# Shaping a minibinder against a GIY-YIG nuclease

The target was a GIY-YIG nuclease family protein from Vibrionaceae.

Target sequence: MNFNYLIYKITRKSDGKHYVGVTRRALDVRVSFHWTEAKVKGVNPNGLAVALRTARQNGQKFEDCFNAKVLEEIVCNKNYALERERFYVENLGTMAPNGFNIQPGGSSAGAIENG

Starting minibinder sequence: SKEKVFKENPEFAGLPPEAKEVVASMFITMQAPPPETQEEFKARFHAAFKKNRGKSEDVLLQELFKVLKLIVLE

The predicted pose of the binder on its target:
Amino acid sequence: MNFNYLIYKITRKSDGKHYVGVTRRALDVRVSFHWTEAKVKGVNPNGLAVALRTARQNGQKFEDCFNAKVLEEIVCNKNYALERERFYVENLGTMAPNGFNIQPGGSSAGAIENG
Amino acid sequence: SKEKVFKENPEFAGLPPEAKEVVASMFITMQAPPPETQEEFKARFHAAFKKNRGKSEDVLLQELFKVLKLIVLE
């Protein structure tokens, strides 16, 4: 089944570290989800969530510390979208400790169940 | 708007200020899917709220976030 996928990048301005993800939602919706996740204690302690939590705890806004942009928009099946995400994770070097990703092609969009 | 969320969902208004902010943000994010699926997810969100209302703020927000996660990551 094909859907419109966004492969996106969140970058921390202070050091240029990246997070790459994939979503079927609008970029601002997905960013809002990340920002909300960082405020709820005890959920998913991935590297991006920890970085966002630190910024929130310092009283900062998302836009003060991070920017988000679309890397690629494509109509495809889930497996192809995950392959594209994996490409950017590798090409931009976004795996921990050099970035915020904790799995190769480790998409938060696939956090439910990968198919 | 967050004020609209509390007007339309008065049961959220009794929460502490920080929790109100989080709940309002979750509810607004939940409106991104097509309208036909929004009502199902809103019902799940309200059910989770009602079930967990008497628990600690952290537990309540964790349970509500589980509903939001299904909506956004599905």

Nobody measured binding here; every structure and outcome came from a model that predicts protein structures.

## The binder's C-terminal helix

The first mutant changed isoleucine 71 to glutamate, near the end of the binder's fourth helix, where the backbone of Ile71 was hydrogen-bonded to target Arg25. Predicted binding was reduced, and the model could not place the binder with confidence. Glutamate could in principle have made the same backbone bond, so that contact did not explain the loss.

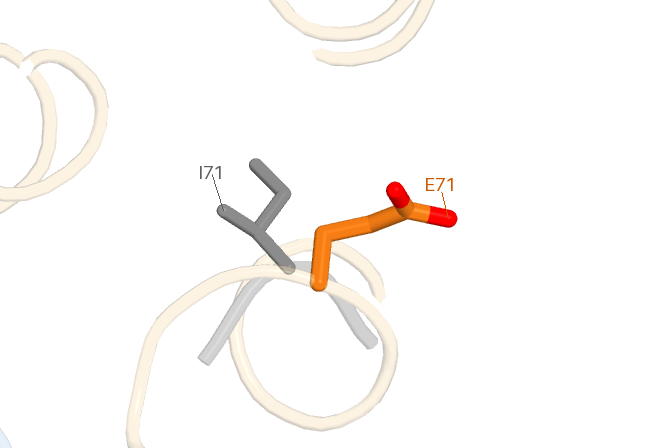
Isoleucine 71 to glutamate, overlaid on the earlier pose, with the old side chain in gray and the new in orange; target residues, blue in close-ups, were too distant to draw. Here and below, any dashes link polar atoms that lie close in one sampled model; the description keeps to bonds found in a majority of the models.

The template, meaning the best design so far, was still the starting sequence. The next replacement took leucine 73 to lysine, at a position that rested against target Phe33. This also reduced predicted binding and left no reliable arrangement of the two chains. A positive charge may have been unwelcome so near target Arg30.

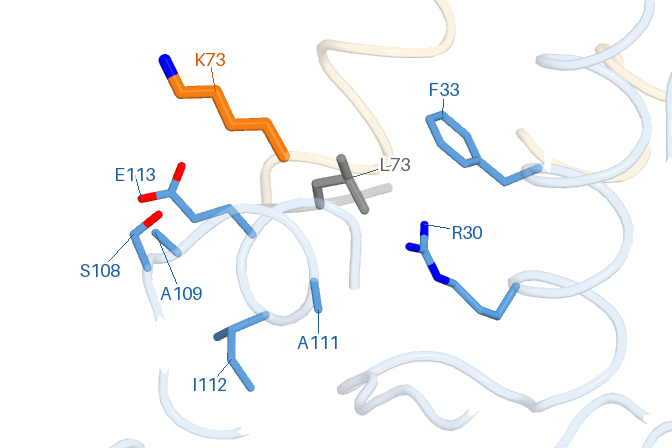
Leucine 73 to lysine, with target residues including Arg30, Phe33 and Glu113.

One helical turn back, binder Lys69 also lay against target Phe33, and a mutant changed lysine 69 to tyrosine. Predicted binding fell, with the complex too uncertain to show new contacts. Perhaps a rigid ring fitted less well there than a slender, flexible chain.

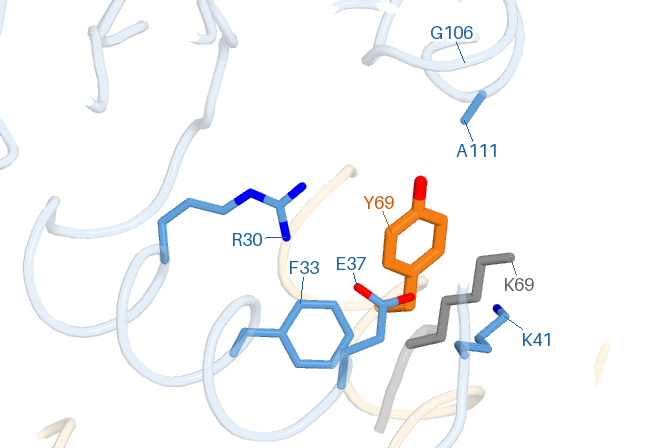
Lysine 69 to tyrosine, near target Arg30, Phe33 and Glu37.

Four replacements then came together: glutamate 18 to glutamine, phenylalanine 65 to aspartate, lysine 69 to arginine and leucine 70 to methionine. Binder Glu18 only grazed target Lys39, Lys69 leaned on target Phe33, and Leu70 had no regular partner. Binder Phe65 covered a broad patch of target Phe33, Thr36, Glu37, Val40 and Val43.

Predicted binding was reduced, and no dependable complex emerged. The likeliest cause was Asp65, a small charged group in place of a ring that had covered nonpolar surface beside a target glutamate. That replacement was never tested alone, however.

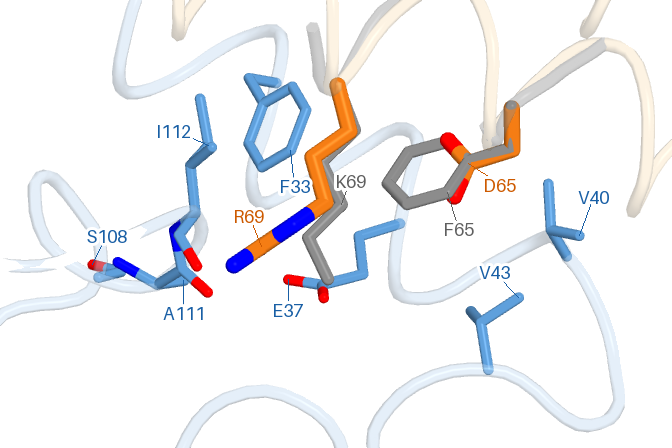
Phenylalanine 65 to aspartate and lysine 69 to arginine, overlaid on the earlier pose, with target Phe33, Glu37, Val40 and Val43.

Another mutant of the starting design combined threonine 29 to glutamine, leucine 70 to serine, leucine 73 to glutamate and glutamate 74 to glutamine. Thr29, in the binder's second helix, had hydrogen-bonded to target Ser32. At the binder's far end, Leu70 had no steady contact, Leu73 touched target Phe33, and Glu74 brushed target Arg24 and Arg25.

Together they improved predicted binding, and this mutant became the template. Gln29 sat against target Ser32 and formed hydrogen bonds to target Thr36 and the backbone of target Ser32 and Phe33. Glu73 met Glu113 and Asn114 in the target's tail, while Ser70 and Gln74 behaved like their predecessors. No single replacement could be given the credit.

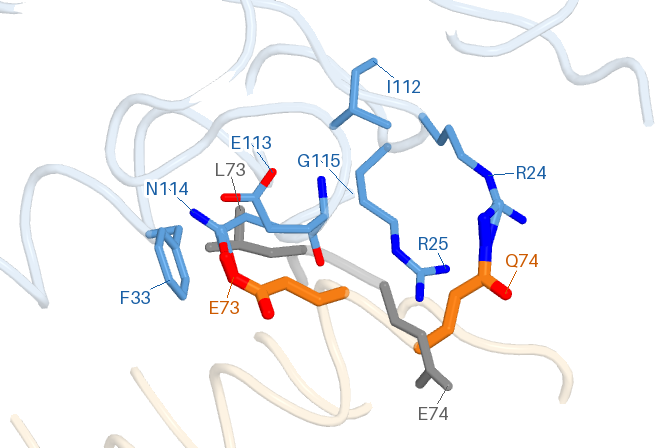
Leucine 73 to glutamate and glutamate 74 to glutamine, with target Arg24, Arg25, Phe33, Glu113 and Asn114.

## On and around the target's helix

In the binder's third helix, a mutant changed threonine 37 to glutamate, at a site with no lasting hold on the target. Predicted binding was essentially unchanged, so the template kept its threonine. The glutamate found no steady partner either, which probably explained the small effect.

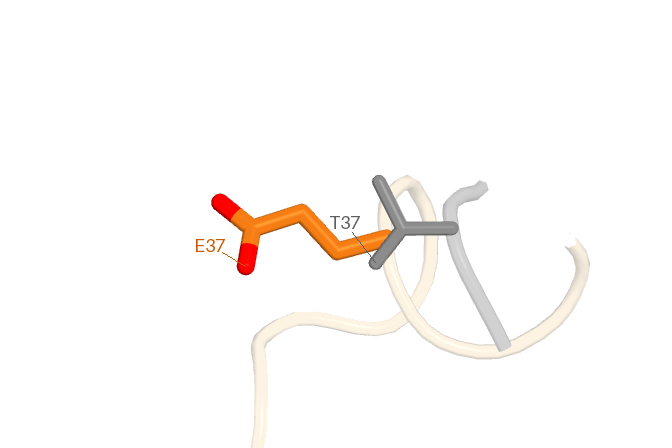
Threonine 37 to glutamate, with no target residue near enough to draw.

Lysine 69 to tyrosine was then tried on this template, where the lysine still lay along target Phe33. Predicted binding was greatly reduced, and the binder's placement became uncertain. Tyrosine had now fared poorly in two backgrounds, suggesting a problem local to this position.

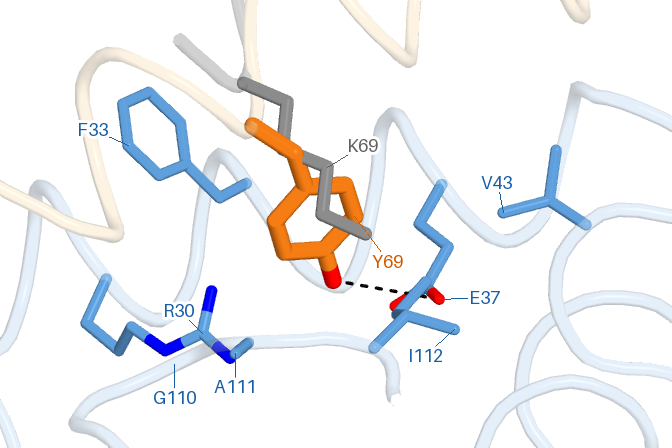
Lysine 69 to tyrosine, with target Arg30, Phe33, Glu37 and Val43.

Next came serine 25 to tyrosine in the binder's second helix, where the serine made a hydrogen bond to target Thr36. The result was a large reduction in predicted binding, with no trustworthy complex. Both side chains carry a hydroxyl, but tyrosine holds it much farther out, on a ring that probably had no room against the target's helix.

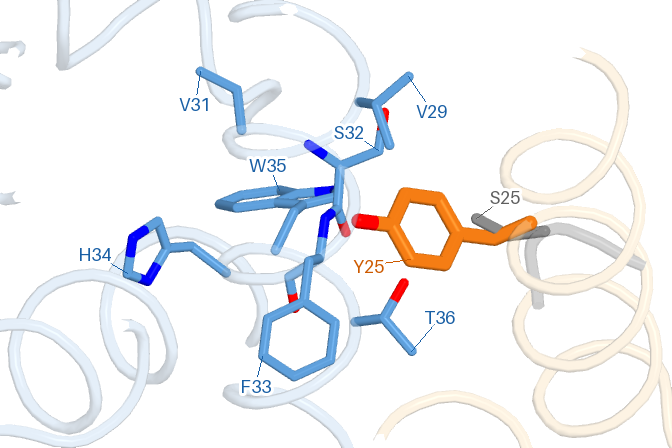
Serine 25 to tyrosine, overlaid on the earlier pose, with target residues including Ser32, Phe33 and Thr36.

In the loop after the binder's second helix, a mutant changed proline 33 to phenylalanine. The proline had made no consistent contact with the target. Predicted binding improved, and the replacement joined the template.

The new ring lay against target Arg25 and Val29, while binder Ala32 lost its contact with that valine. Elsewhere, binder Gln62 reached target Val43, and binder Gln74 gained a backbone hydrogen bond to target Arg25. The ring plausibly helped by covering the valine and part of the arginine, which offers packing surface despite its charge.

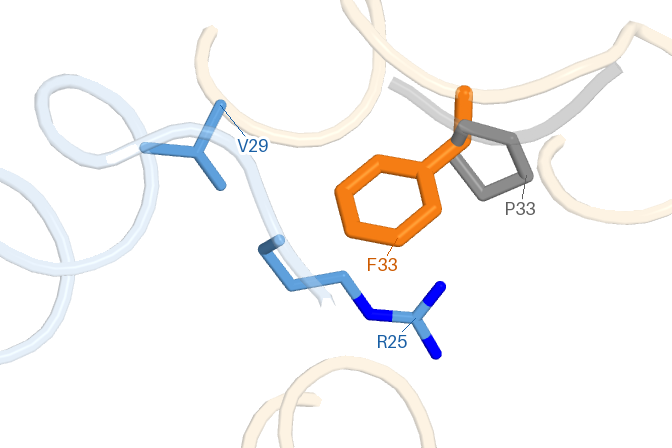
Binder proline 33 to phenylalanine, with target Arg25 and Val29.

## The patch around target Phe33

Back in the fourth helix, leucine 68 to phenylalanine enlarged a side chain that already touched target Phe33. This left predicted binding about the same, and the template retained leucine. The ring met the same target residue, while binder Met26 lost contact with target Thr36, so any gain may have been offset.

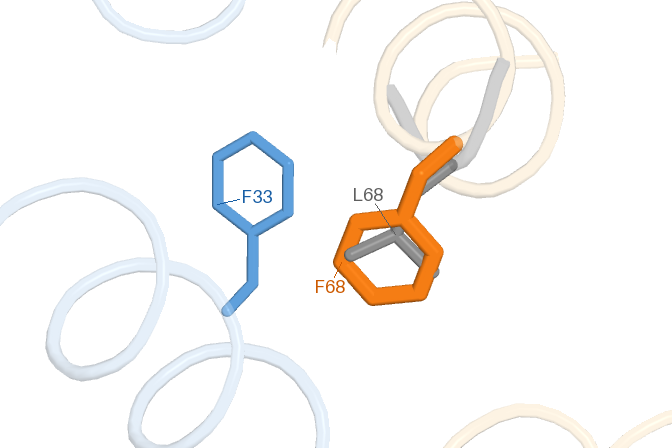
Leucine 68 to phenylalanine, beside target Phe33.

The neighbouring replacement, lysine 69 to tryptophan, altered another of the side chains resting on target Phe33. Predicted binding dropped sharply, and the model settled on no convincing complex. As with tyrosine, having an aromatic neighbour apparently did not make this a site for a ring.

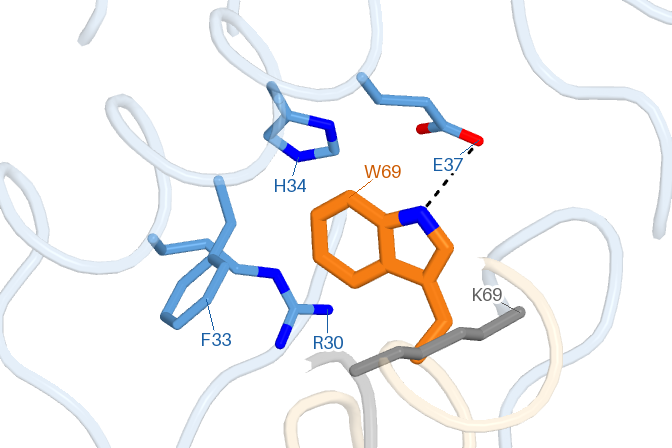
Lysine 69 to tryptophan, with target Arg30, Phe33, His34 and Glu37.

A further mutant took glutamine 29 to histidine. The glutamine had been hydrogen-bonded to target Thr36 and the backbone of target Ser32 and Phe33. Predicted binding was strongly reduced, and no new contacts could be trusted. Histidine can form hydrogen bonds too, but its stiff ring may have fitted poorly so close to the target's helix.

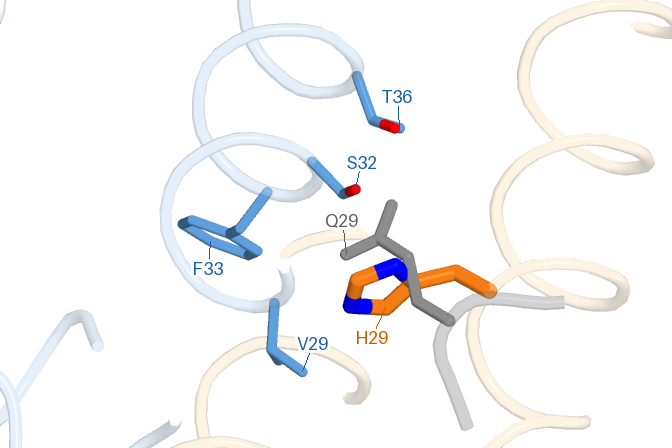
Glutamine 29 to histidine, with target Val29, Ser32, Phe33 and Thr36.

Lysine 69 to leucine put a branched, nonpolar group where the lysine had met target Phe33. Again predicted binding was greatly reduced, with the binder's position unresolved. Ring bulk alone therefore seemed an incomplete explanation at this site. Lysine's flexibility or its charge, with target Glu37 nearby, may have mattered, although no salt bridge was seen.

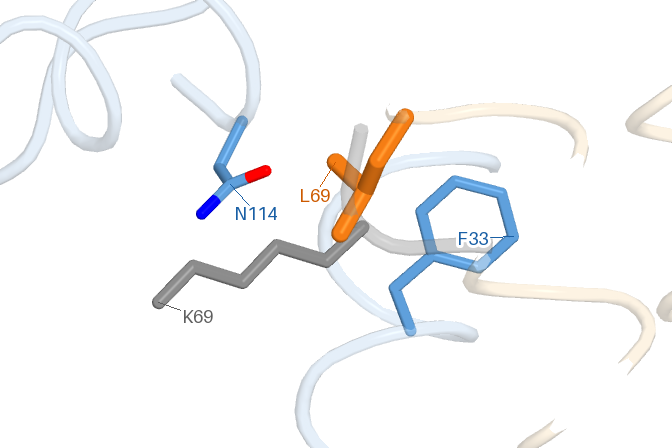
Lysine 69 to leucine, with target Phe33 and Asn114.

## From target Arg25 to Thr36

Threonine 37 to glutamate returned, now on the template carrying phenylalanine in the binder's loop. The threonine still had no steady target contact. This time predicted binding improved, and the glutamate was kept.

Binder Glu37 formed a salt bridge with target Arg25, and binder Asp58 touched target Lys41. Contacts lapsed between binder Met26 and target Thr36, binder Phe33 and target Val29, and binder Gln74 and target Arg25. Only binder position 33 distinguished this mutant from the earlier glutamate mutant, so the altered loop had probably brought the two charges within reach.

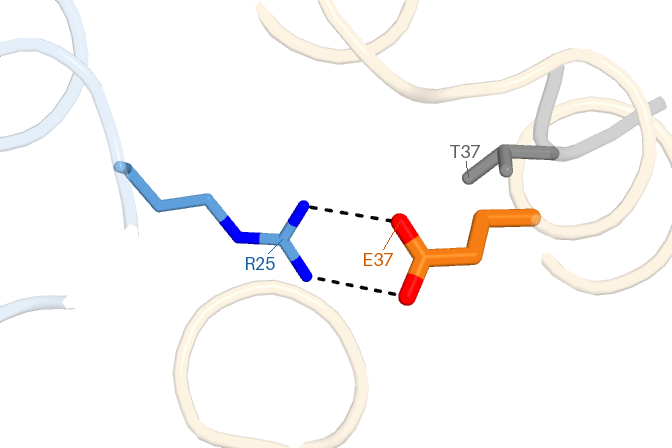
Binder threonine 37 to glutamate, with target Arg25.

Glutamine 29 to threonine then restored the starting residue, removing the longer side chain that bonded to target Ser32, Phe33 and Thr36. Predicted binding was improved, making this the template. Thr29 hydrogen-bonded to target Ser32 and Thr36 and nestled against target Ser32 and Phe33. Binder Ser25 gained packing against target Thr36 and Lys39, though binder Asp58 let go of target Lys41.

The shorter side chain may have let the helices sit closer. The result also suggested that the earlier four-part mutant had owed its gain to the C-terminal replacements, although the background had since changed.

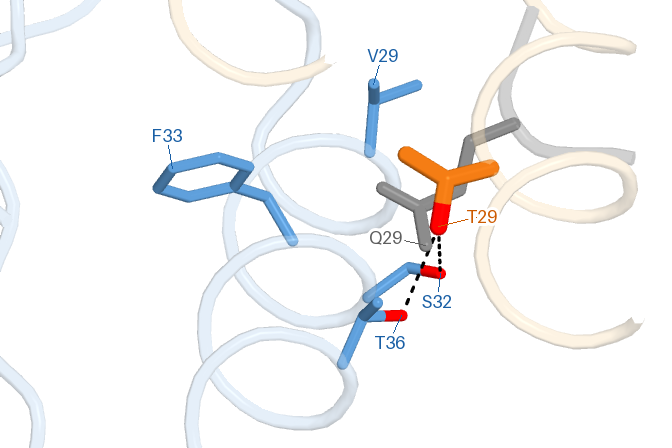
Glutamine 29 to threonine, with target Val29, Ser32, Phe33 and Thr36.

Leucine 68 to phenylalanine was revisited on this template, with the leucine still against target Phe33. Here it improved predicted binding and was carried forward. The ring now spanned target Phe33 and Thr36. Binder Phe33 regained target Val29, and binder Asp58 formed a salt bridge with target Lys41. Meanwhile, binder Ser25 lost target Lys39, and binder Thr29 lost its bond to target Ser32 and its contact with target Phe33. The intervening replacements at binder positions 29 and 37 may have allowed the ring its wider reach.

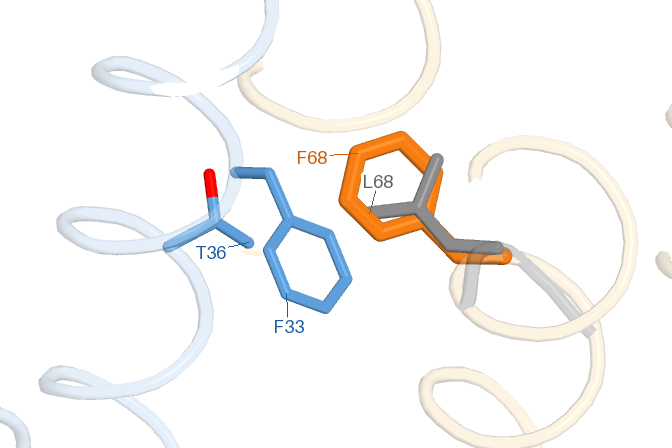
Leucine 68 to phenylalanine, with target Phe33 and Thr36.

## The whole interface

That mutant was the best of the series, with a confidently modelled interface and predicted binding greatly improved over the start.

Final sequence: SKEKVFKENPEFAGLPPEAKEVVASMFITMQAFPPEEQEEFKARFHAAFKKNRGKSEDVLLQELFKVFKSIVEQ

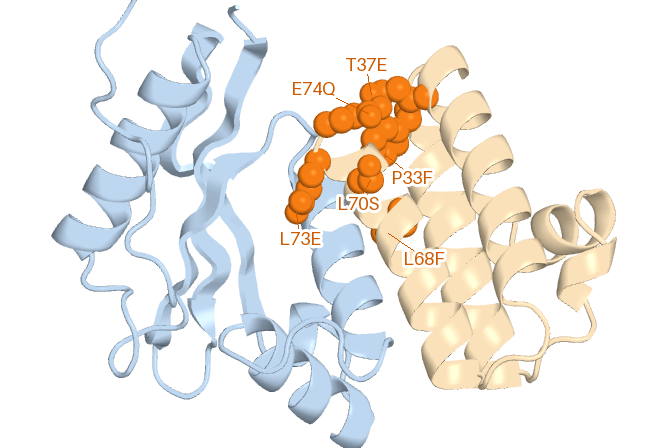
The final complex, with the target in pale blue, the binder in pale orange and side chains that differ from the start as orange spheres.

What did this target want from a binder? The predictions favored a largely nonpolar cover over target Phe33 and Thr36, built from aromatic rings at binder positions 65 and 68 and supported by Met26 and Val72. Facing the same target helix, they favored small polar side chains, serine at binder position 25 and threonine at 29, although the latter was not among the final design's steady contacts.

At the edges, the favored design met the target's positive charges with acids: binder Glu37 with target Arg25, binder Asp58 with target Lys41, and binder Glu73 with target Arg30. Of these, only Glu37 was tested alone. A phenylalanine at binder position 33 covered target Arg25 and Val29, and backbone hydrogen bonds tied the binder's C-terminus to target Arg24 and Arg25.

The predictions disfavored tyrosine at binder position 25, histidine at 29, glutamate at 71, lysine at 73 and, less certainly, aspartate at 65. They preferred lysine at 69 to every single replacement tried there. They also favored binder Glu37 and Phe68 only after other positions had changed, so a neutral replacement was worth trying again on a new template.